# Side chains at the interface of an antibody Fv and ThiS

The target was thiamine biosynthesis protein ThiS, from the Terrabacteria group: MRVILHGDLRRFGEALEVEAKTPKEALEKLGIPLEEAWLLAVGGRMVEPHEEVEGPPDLTAIPHRAPGSAGRRGG

The starting binder was an antibody Fv: VH: EVKLEESGGGLVQPGGSMKLSCVASRFSFDLYLVNWVRQSPEKGLEWVAQILDVDGSRATHYAESVKGRFTISRDDSKSSVYLQMNNLRAEDTGIYYCTGPYFDNWGQGTLVTVSA VL: DIVMTQAAPSVPVTPGESVSISCRSSKSLDGPWGIIKLYWFLQRPGQSPQLLIYRASERASGVPDRFSGSGSGTAFTLRISRVEAEDVGVYYCMQFHRGRLTFGAGTKLELK

This is the structural model for those sequences.
């Protein structure tokens, strides 16, 4: 599968080819810590790391961002 | 920093239509996923629809209670996500929120009242 | 769909007390590496939901450390130590497994 990386995950590359059947396997083979990937998607469908994925759609990985309170503005 | 604002709510008759807007003060990579969530006294918070837009792919998903009646869409040039609501029913009454992918940004909500 | 159940509709509390709010899921939310997409929100009167906890136990930025989350599998707990008056509101749990959101019915924290 091809793994498309966003945000800080791009320190590993922007798009990487890997032979894998699950997002977990793909990220492990690429040396990407799983806890850094928040959203994993294939063909517009969000998937879990251990889920076997089929077909040609690329795996998109979006990095974790620590959520904050919406009320904190200006400092 | 992203701020979300909902608008377009109001009073509507059963069977009517309404279009809600969710405007982001700054469209960012954090808006890969936008959800509409509604709230009523009877059901509390209830997910309604989502739009996922990553890597040139755009996918939409709906709660069964609204499928076929509601359509979510987005227009990046206007920093906006929309919810077109058709064939409205009394049970669609509630406050409608939009929220981003990390659930730490919610709009103020817009009230939809479906009443004869 | 995964059904989220908050069995207590309300919990009375005296300021300064500690309380726990429970949430159960109809299916296990465990991931293979302990990544659990379980969230807690506070909704104060007249306000939008505010995220408190993500991944079952991680505090969102700016949330006081008197809020803590715990649990795995199908059973989750939000603990609030030394409750303050500003903590009054409705607490919701939410799951986000496979990108689908379902919420508990909410638990109202009320001052005695």

The site spanned target strands carrying Trp38, Thr60 and Ile62, with loops presenting Met46, Glu48, His64 and Arg65. Binder residues take the prefix H: or L: for the heavy or light chain, numbered sequentially along each, while unprefixed residues belong to the target. All structures and binding effects here were predicted by computer, and none was measured. Each mutant was built on and compared with the working design, the best one so far.

## H:D104S + L:F96Q

H:Asp104, in CDR-H3, formed a salt bridge with Arg65, touched Pro67 and hydrogen-bonded to the Gly68 backbone. L:Phe96, in CDR-L3, lay against Trp38 and Met46.

Predicted binding was reduced, and the mutant could not be placed reliably. Losing the charge pair, the aromatic packing or both may have been responsible.

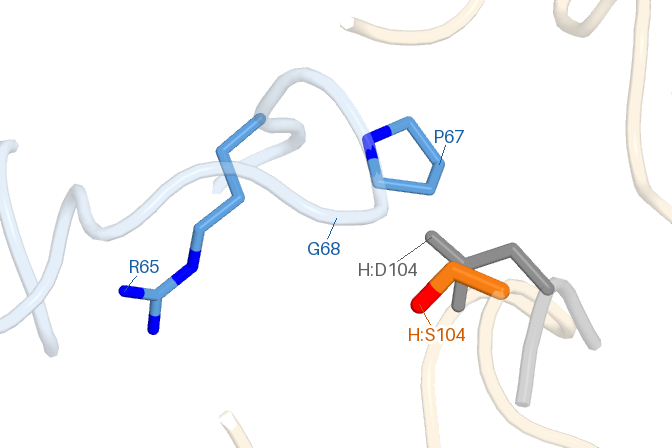
H:D104S is shown near Arg65, Pro67 and Gly68, with the old side chain gray, the new one orange and target residues blue. Only one of the repeated predictions is pictured each time, with dashes for its possible hydrogen bonds; the discussion ignores those that don't recur across predictions.

## L:H97K + L:R98N

In CDR-L3, L:His97 touched Glu48, while L:Arg98 hydrogen-bonded to it through its own backbone and paired with Glu51.

Predicted binding was essentially unchanged, and the working design stayed. The binding geometry was uncertain, leaving open whether lysine made up for the arginine's lost charge.

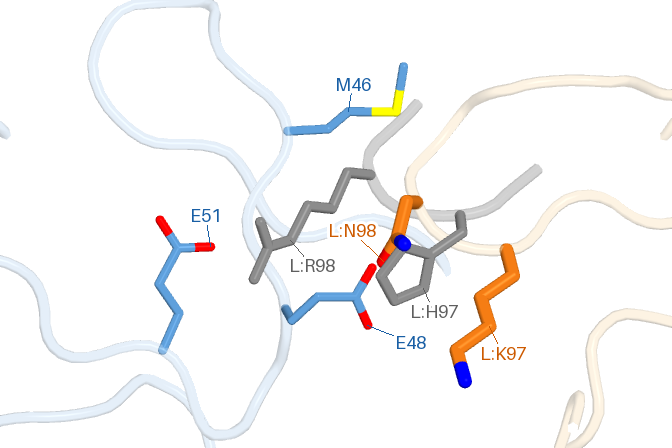
L:H97K + L:R98N is shown with Met46, Glu48 and Glu51.

## H:S57Y

H:Ser57, in CDR-H2, had no lasting contact with the target.

Tyrosine was predicted to stabilize the complex, and this mutant became the working design. The ring rested on Gly43 and Pro57, probably covering surface beyond serine's reach: exposed glycine backbone and proline rings both suit aromatic faces. Elsewhere, L:Lys37 traded its Glu48 salt bridge for a hydrogen bond to the Trp38 backbone.

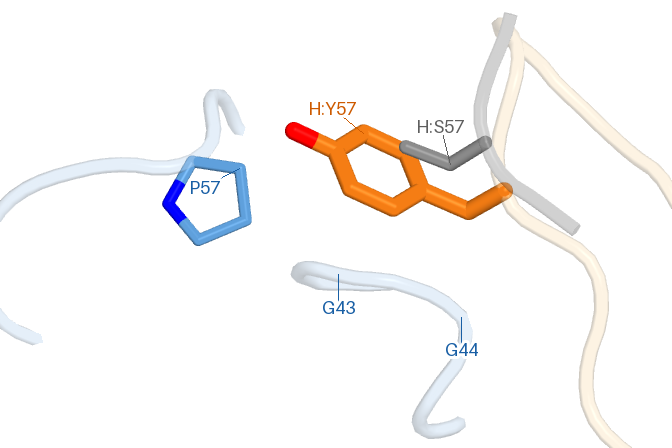
H:S57Y is shown with Gly43, Gly44 and Pro57.

## H:F29H + L:R55Y

H:Phe29, in CDR-H1, touched Ile62. L:Arg55, in CDR-L2, leaned on His64 and hydrogen-bonded to the Glu35 backbone.

The pair left predicted binding about the same and was not kept. Histidine let go of Ile62, while tyrosine gave up Glu35 but both touched and hydrogen-bonded to His64. Gains and losses may have balanced.

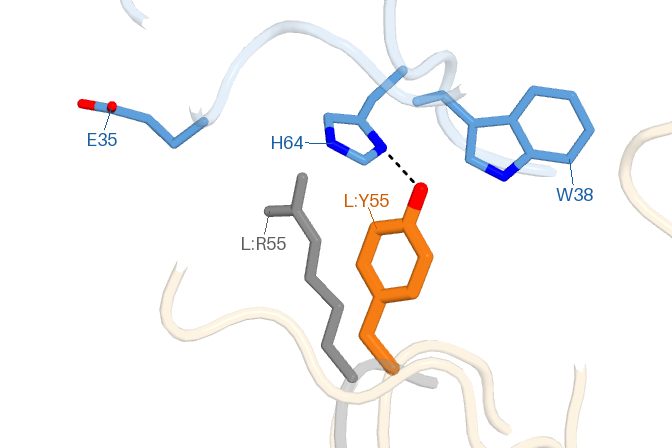
L:R55Y is shown with Glu35, Trp38 and His64.

## L:Y54W

The framework residue L:Tyr54 sat against His64 and Pro67.

Tryptophan made little difference to predicted binding, so tyrosine stayed. The larger ring kept both partners and reached Ala66, but this extra contact apparently offered no net benefit.

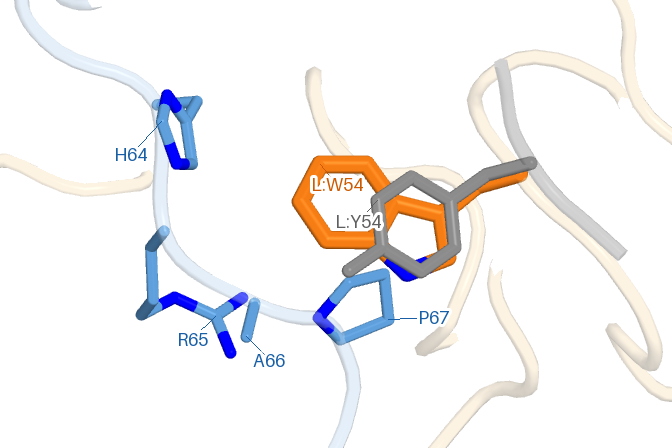
L:Y54W is shown with His64, Arg65, Ala66 and Pro67.

## H:F29S + H:Y57S

Two rings gave way to serine: H:Phe29, which touched Ile62, and H:Tyr57, which covered Gly43 and Pro57.

This mutant was predicted to destabilize the complex. H:Ser29 only grazed Ile62, and H:Ser57 found no stable partner. Undoing the earlier tyrosine gain probably contributed, although the cost of H:F29S was not isolated.

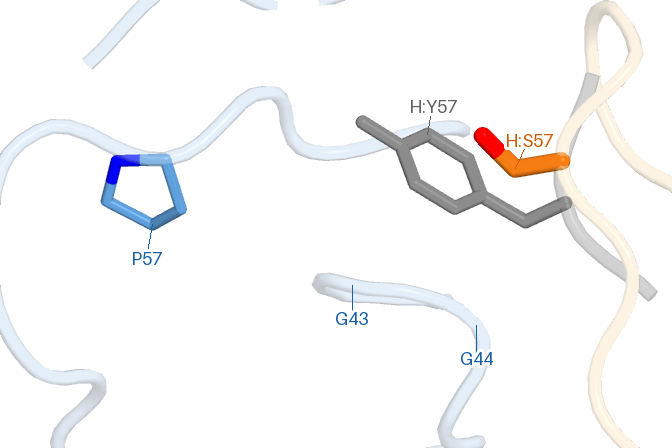
H:Y57S is shown with Gly43, Gly44 and Pro57.

## H:Y57V + L:K37W

H:Tyr57 lay over Gly43 and Pro57, while L:Lys37, in CDR-L1, ran alongside Trp38 and hydrogen-bonded to its backbone.

Predicted binding was greatly reduced, and no dependable arrangement emerged. Valine may have been too short to stand in for the ring, and tryptophan too bulky for the slender lysine's space.

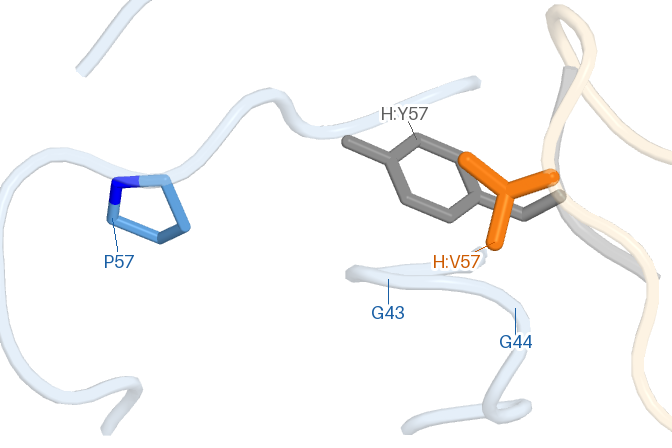
H:Y57V is shown with Gly43, Gly44 and Pro57.

## H:Q50K

H:Gln50, in CDR-H2, made only glancing contact with Met46.

Lysine reduced predicted binding. It brushed Met46 just as lightly, so the contacts did not explain the loss. One possibility was the cost of placing an unpaired charge near a hydrophobic side chain.

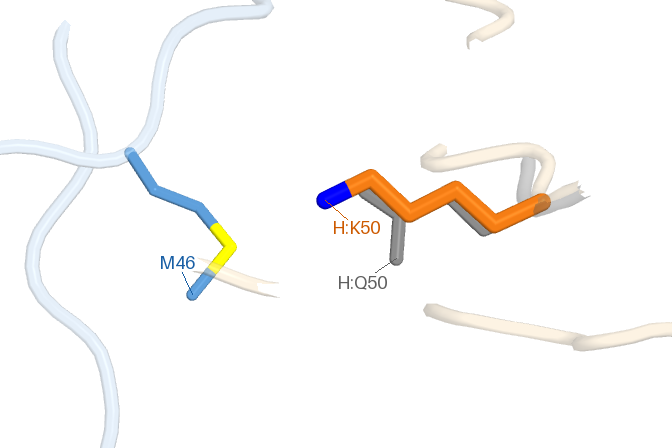
H:Q50K is shown beside Met46.

## H:Y32F + L:G99S

H:Tyr32, in CDR-H1, rested on Leu39 and Ile62. L:Gly99, in CDR-L3, scarcely reached Met46.

Predicted binding improved, and both replacements entered the working design. Phenylalanine met Trp38 and Ile62, while serine still only skimmed Met46. H:Leu33 gained contact with Trp38, L:Phe96 with Met46, and L:Trp33 exchanged Lys24 for Leu40. Removing the tyrosine hydroxyl may have let this hydrophobic patch fit more closely, but neither replacement was tested alone.

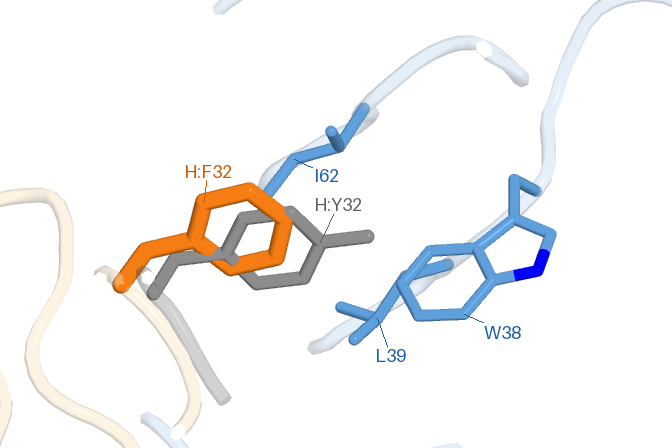
H:Y32F is shown with Trp38, Leu39 and Ile62.

## H:L52V + L:Y54G

H:Leu52, in CDR-H2, covered Gly44 and Met46, and L:Tyr54 lay against His64 and Pro67.

Shrinking both was predicted to destabilize the complex. Valine hardly reached the leucine's partners, and glycine kept only a trace of contact with Pro67. New contacts from L:Arg55 and L:Glu58 apparently could not repay the lost packing.

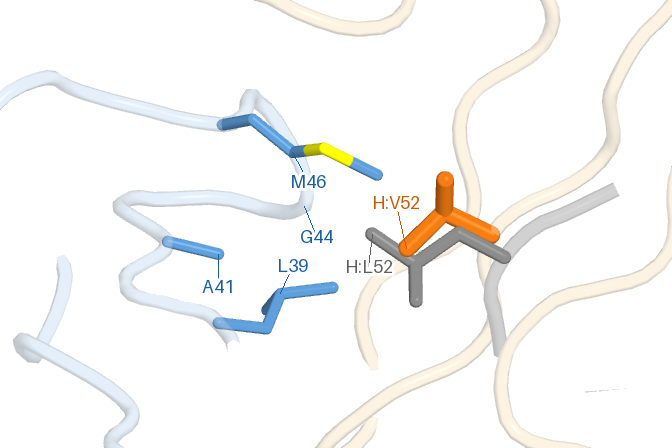
H:L52V is shown with Leu39, Ala41, Gly44 and Met46.

## H:Y102V + L:R55E

H:Tyr102, in CDR-H3, touched Trp38, His64 and Arg65 and hydrogen-bonded to the Pro63 backbone. L:Arg55 still linked the Glu35 backbone and His64.

The result was reduced predicted binding. Valine touched Trp38 and Pro67 but lost the tyrosine's other partners, while glutamate hydrogen-bonded to His64. The missing ring was a plausible cause, as was a negative charge introduced near Glu35.

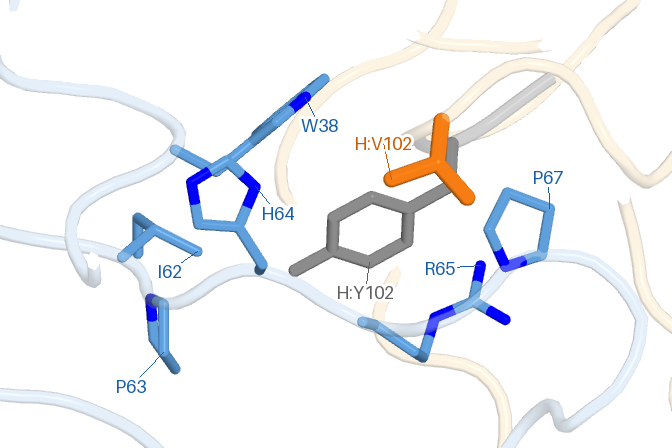
H:Y102V is shown with Trp38, Pro63, His64, Arg65 and Pro67.

## L:I35P

L:Ile35, in CDR-L1, rested against Glu35.

With proline, predicted binding was about unchanged, and the replacement was not adopted. Proline touched Trp38 instead, while H:Leu33 lost that partner and L:Arg55 lost its bond to Glu35. This looked like a roughly even exchange.

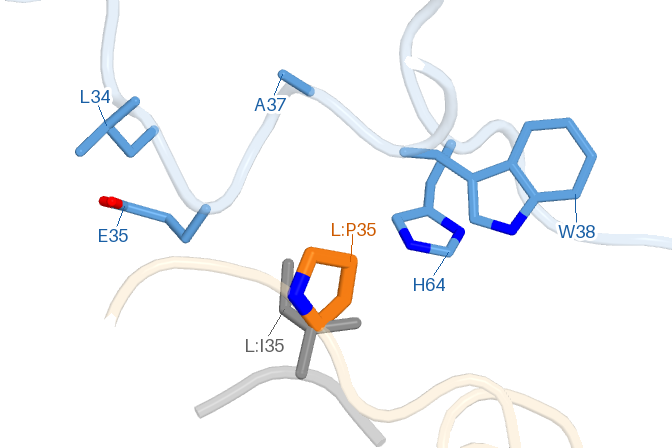
L:I35P is shown with Leu34, Glu35, Ala37, Trp38 and His64.

## L:I35V + L:R55L

Both old residues engaged Glu35, L:Ile35 by packing and L:Arg55 by hydrogen-bonding to its backbone. The arginine also touched His64.

Together the replacements were predicted to stabilize the complex, and both were carried forward. Valine lightly brushed Glu35 and His64, and leucine kept the His64 packing without the hydrogen bond. The contacts alone did not explain the gain. Perhaps leucine covered His64 without the cost of stripping water from a charged group, though valine may also have contributed.

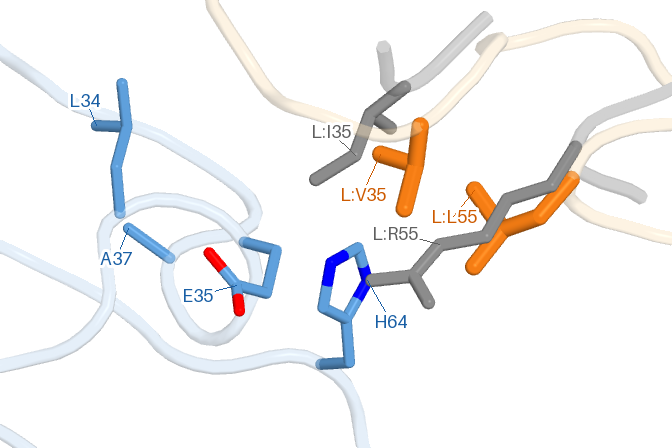
L:I35V + L:R55L is shown with Leu34, Glu35, Ala37 and His64.

## H:L52P + L:Y39L

H:Leu52 sat on Gly44 and Met46, while L:Tyr39, in CDR-L1, hydrogen-bonded to Trp38.

Predicted binding fell sharply, and the mutant had no trustworthy placement. Proline may have distorted the CDR-H2 backbone, and leucine had no hydroxyl to preserve the tyrosine's bond. Either could have mattered.

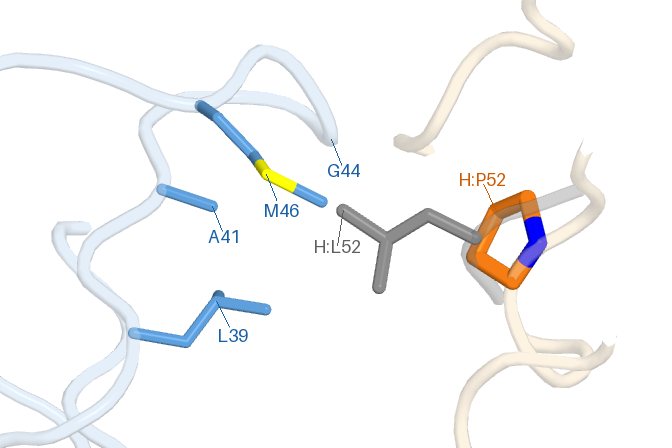
H:L52P is shown laid onto the earlier design's pose, with Leu39, Ala41, Gly44 and Met46.

## H:Y102F + H:D104P

H:Tyr102 nestled among Trp38, His64 and Arg65 and hydrogen-bonded to the Pro63 backbone. H:Asp104 formed a salt bridge with Arg65.

Predicted binding was reduced. Phenylalanine preserved the packing but lost the hydrogen bond, and proline touched Pro67 in place of the salt bridge. Although H:Asp30 now paired with Arg65, the result suggested that the polar contacts of CDR-H3 mattered, or that proline strained the loop.

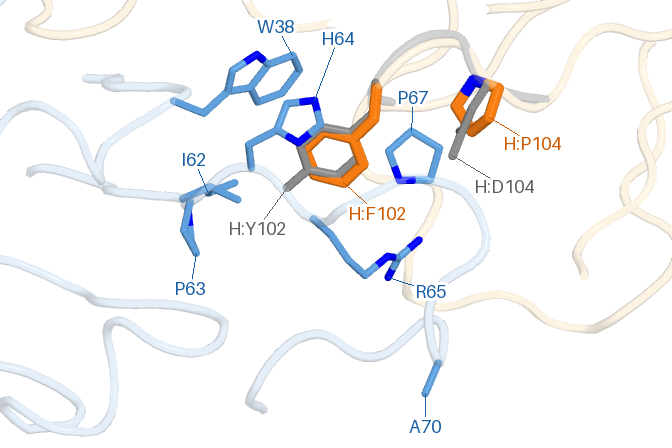
H:Y102F + H:D104P is shown with Trp38, Pro63, His64, Arg65 and Pro67.

## H:Y32F + H:S57Y + L:I35V + L:R55L + L:G99S

The best design combined these replacements, and its sequence was: VH: EVKLEESGGGLVQPGGSMKLSCVASRFSFDLFLVNWVRQSPEKGLEWVAQILDVDGYRATHYAESVKGRFTISRDDSKSSVYLQMNNLRAEDTGIYYCTGPYFDNWGQGTLVTVSA VL: DIVMTQAAPSVPVTPGESVSISCRSSKSLDGPWGVIKLYWFLQRPGQSPQLLIYLASERASGVPDRFSGSGSGTAFTLRISRVEAEDVGVYYCMQFHRSRLTFGAGTKLELK

Its predicted binding was greatly improved over the start, and its interface was modelled with confidence.

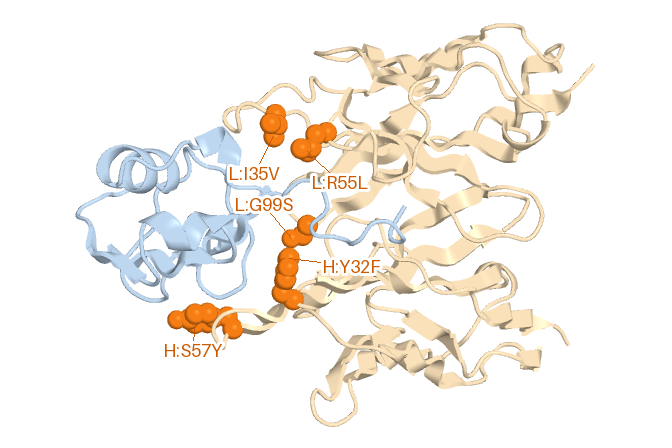
The whole final complex is shown with the target pale blue, the binder pale orange and side chains that differ from the start as orange spheres.

## What this target wanted from a binder

The predictions favored a hydrophobic center. H:Phe32, H:Leu33, H:Tyr102, L:Trp33 and L:Phe96 surrounded Trp38, while H:Leu52, L:Phe96 and L:Ser99 met Met46. An aromatic ring at H:57, over Gly43 and Pro57, was the only gain traced to a single replacement. Phenylalanine at H:32 was favored together with serine at L:99, and leucine at L:55, against His64, together with valine at L:35.

Polar contacts completed the favored interface. H:Asp55 bonded to His6 and Thr60, H:Tyr102 to the Pro63 backbone, and L:Lys37 and L:Tyr39 to Trp38, while H:Asp104 paired with Arg65. L:His97 and L:Arg98 engaged Glu48 and Glu51, though they seemed more tolerant of change.

The predictions disfavored lysine at H:50 and small side chains at H:57. With less certainty, because the replacements came in pairs, they also argued against shrinking H:Leu52 or L:Tyr54, enlarging L:Lys37, making L:Phe96 polar, or giving up the polar contacts of H:Tyr102, H:Asp104 and L:Tyr39.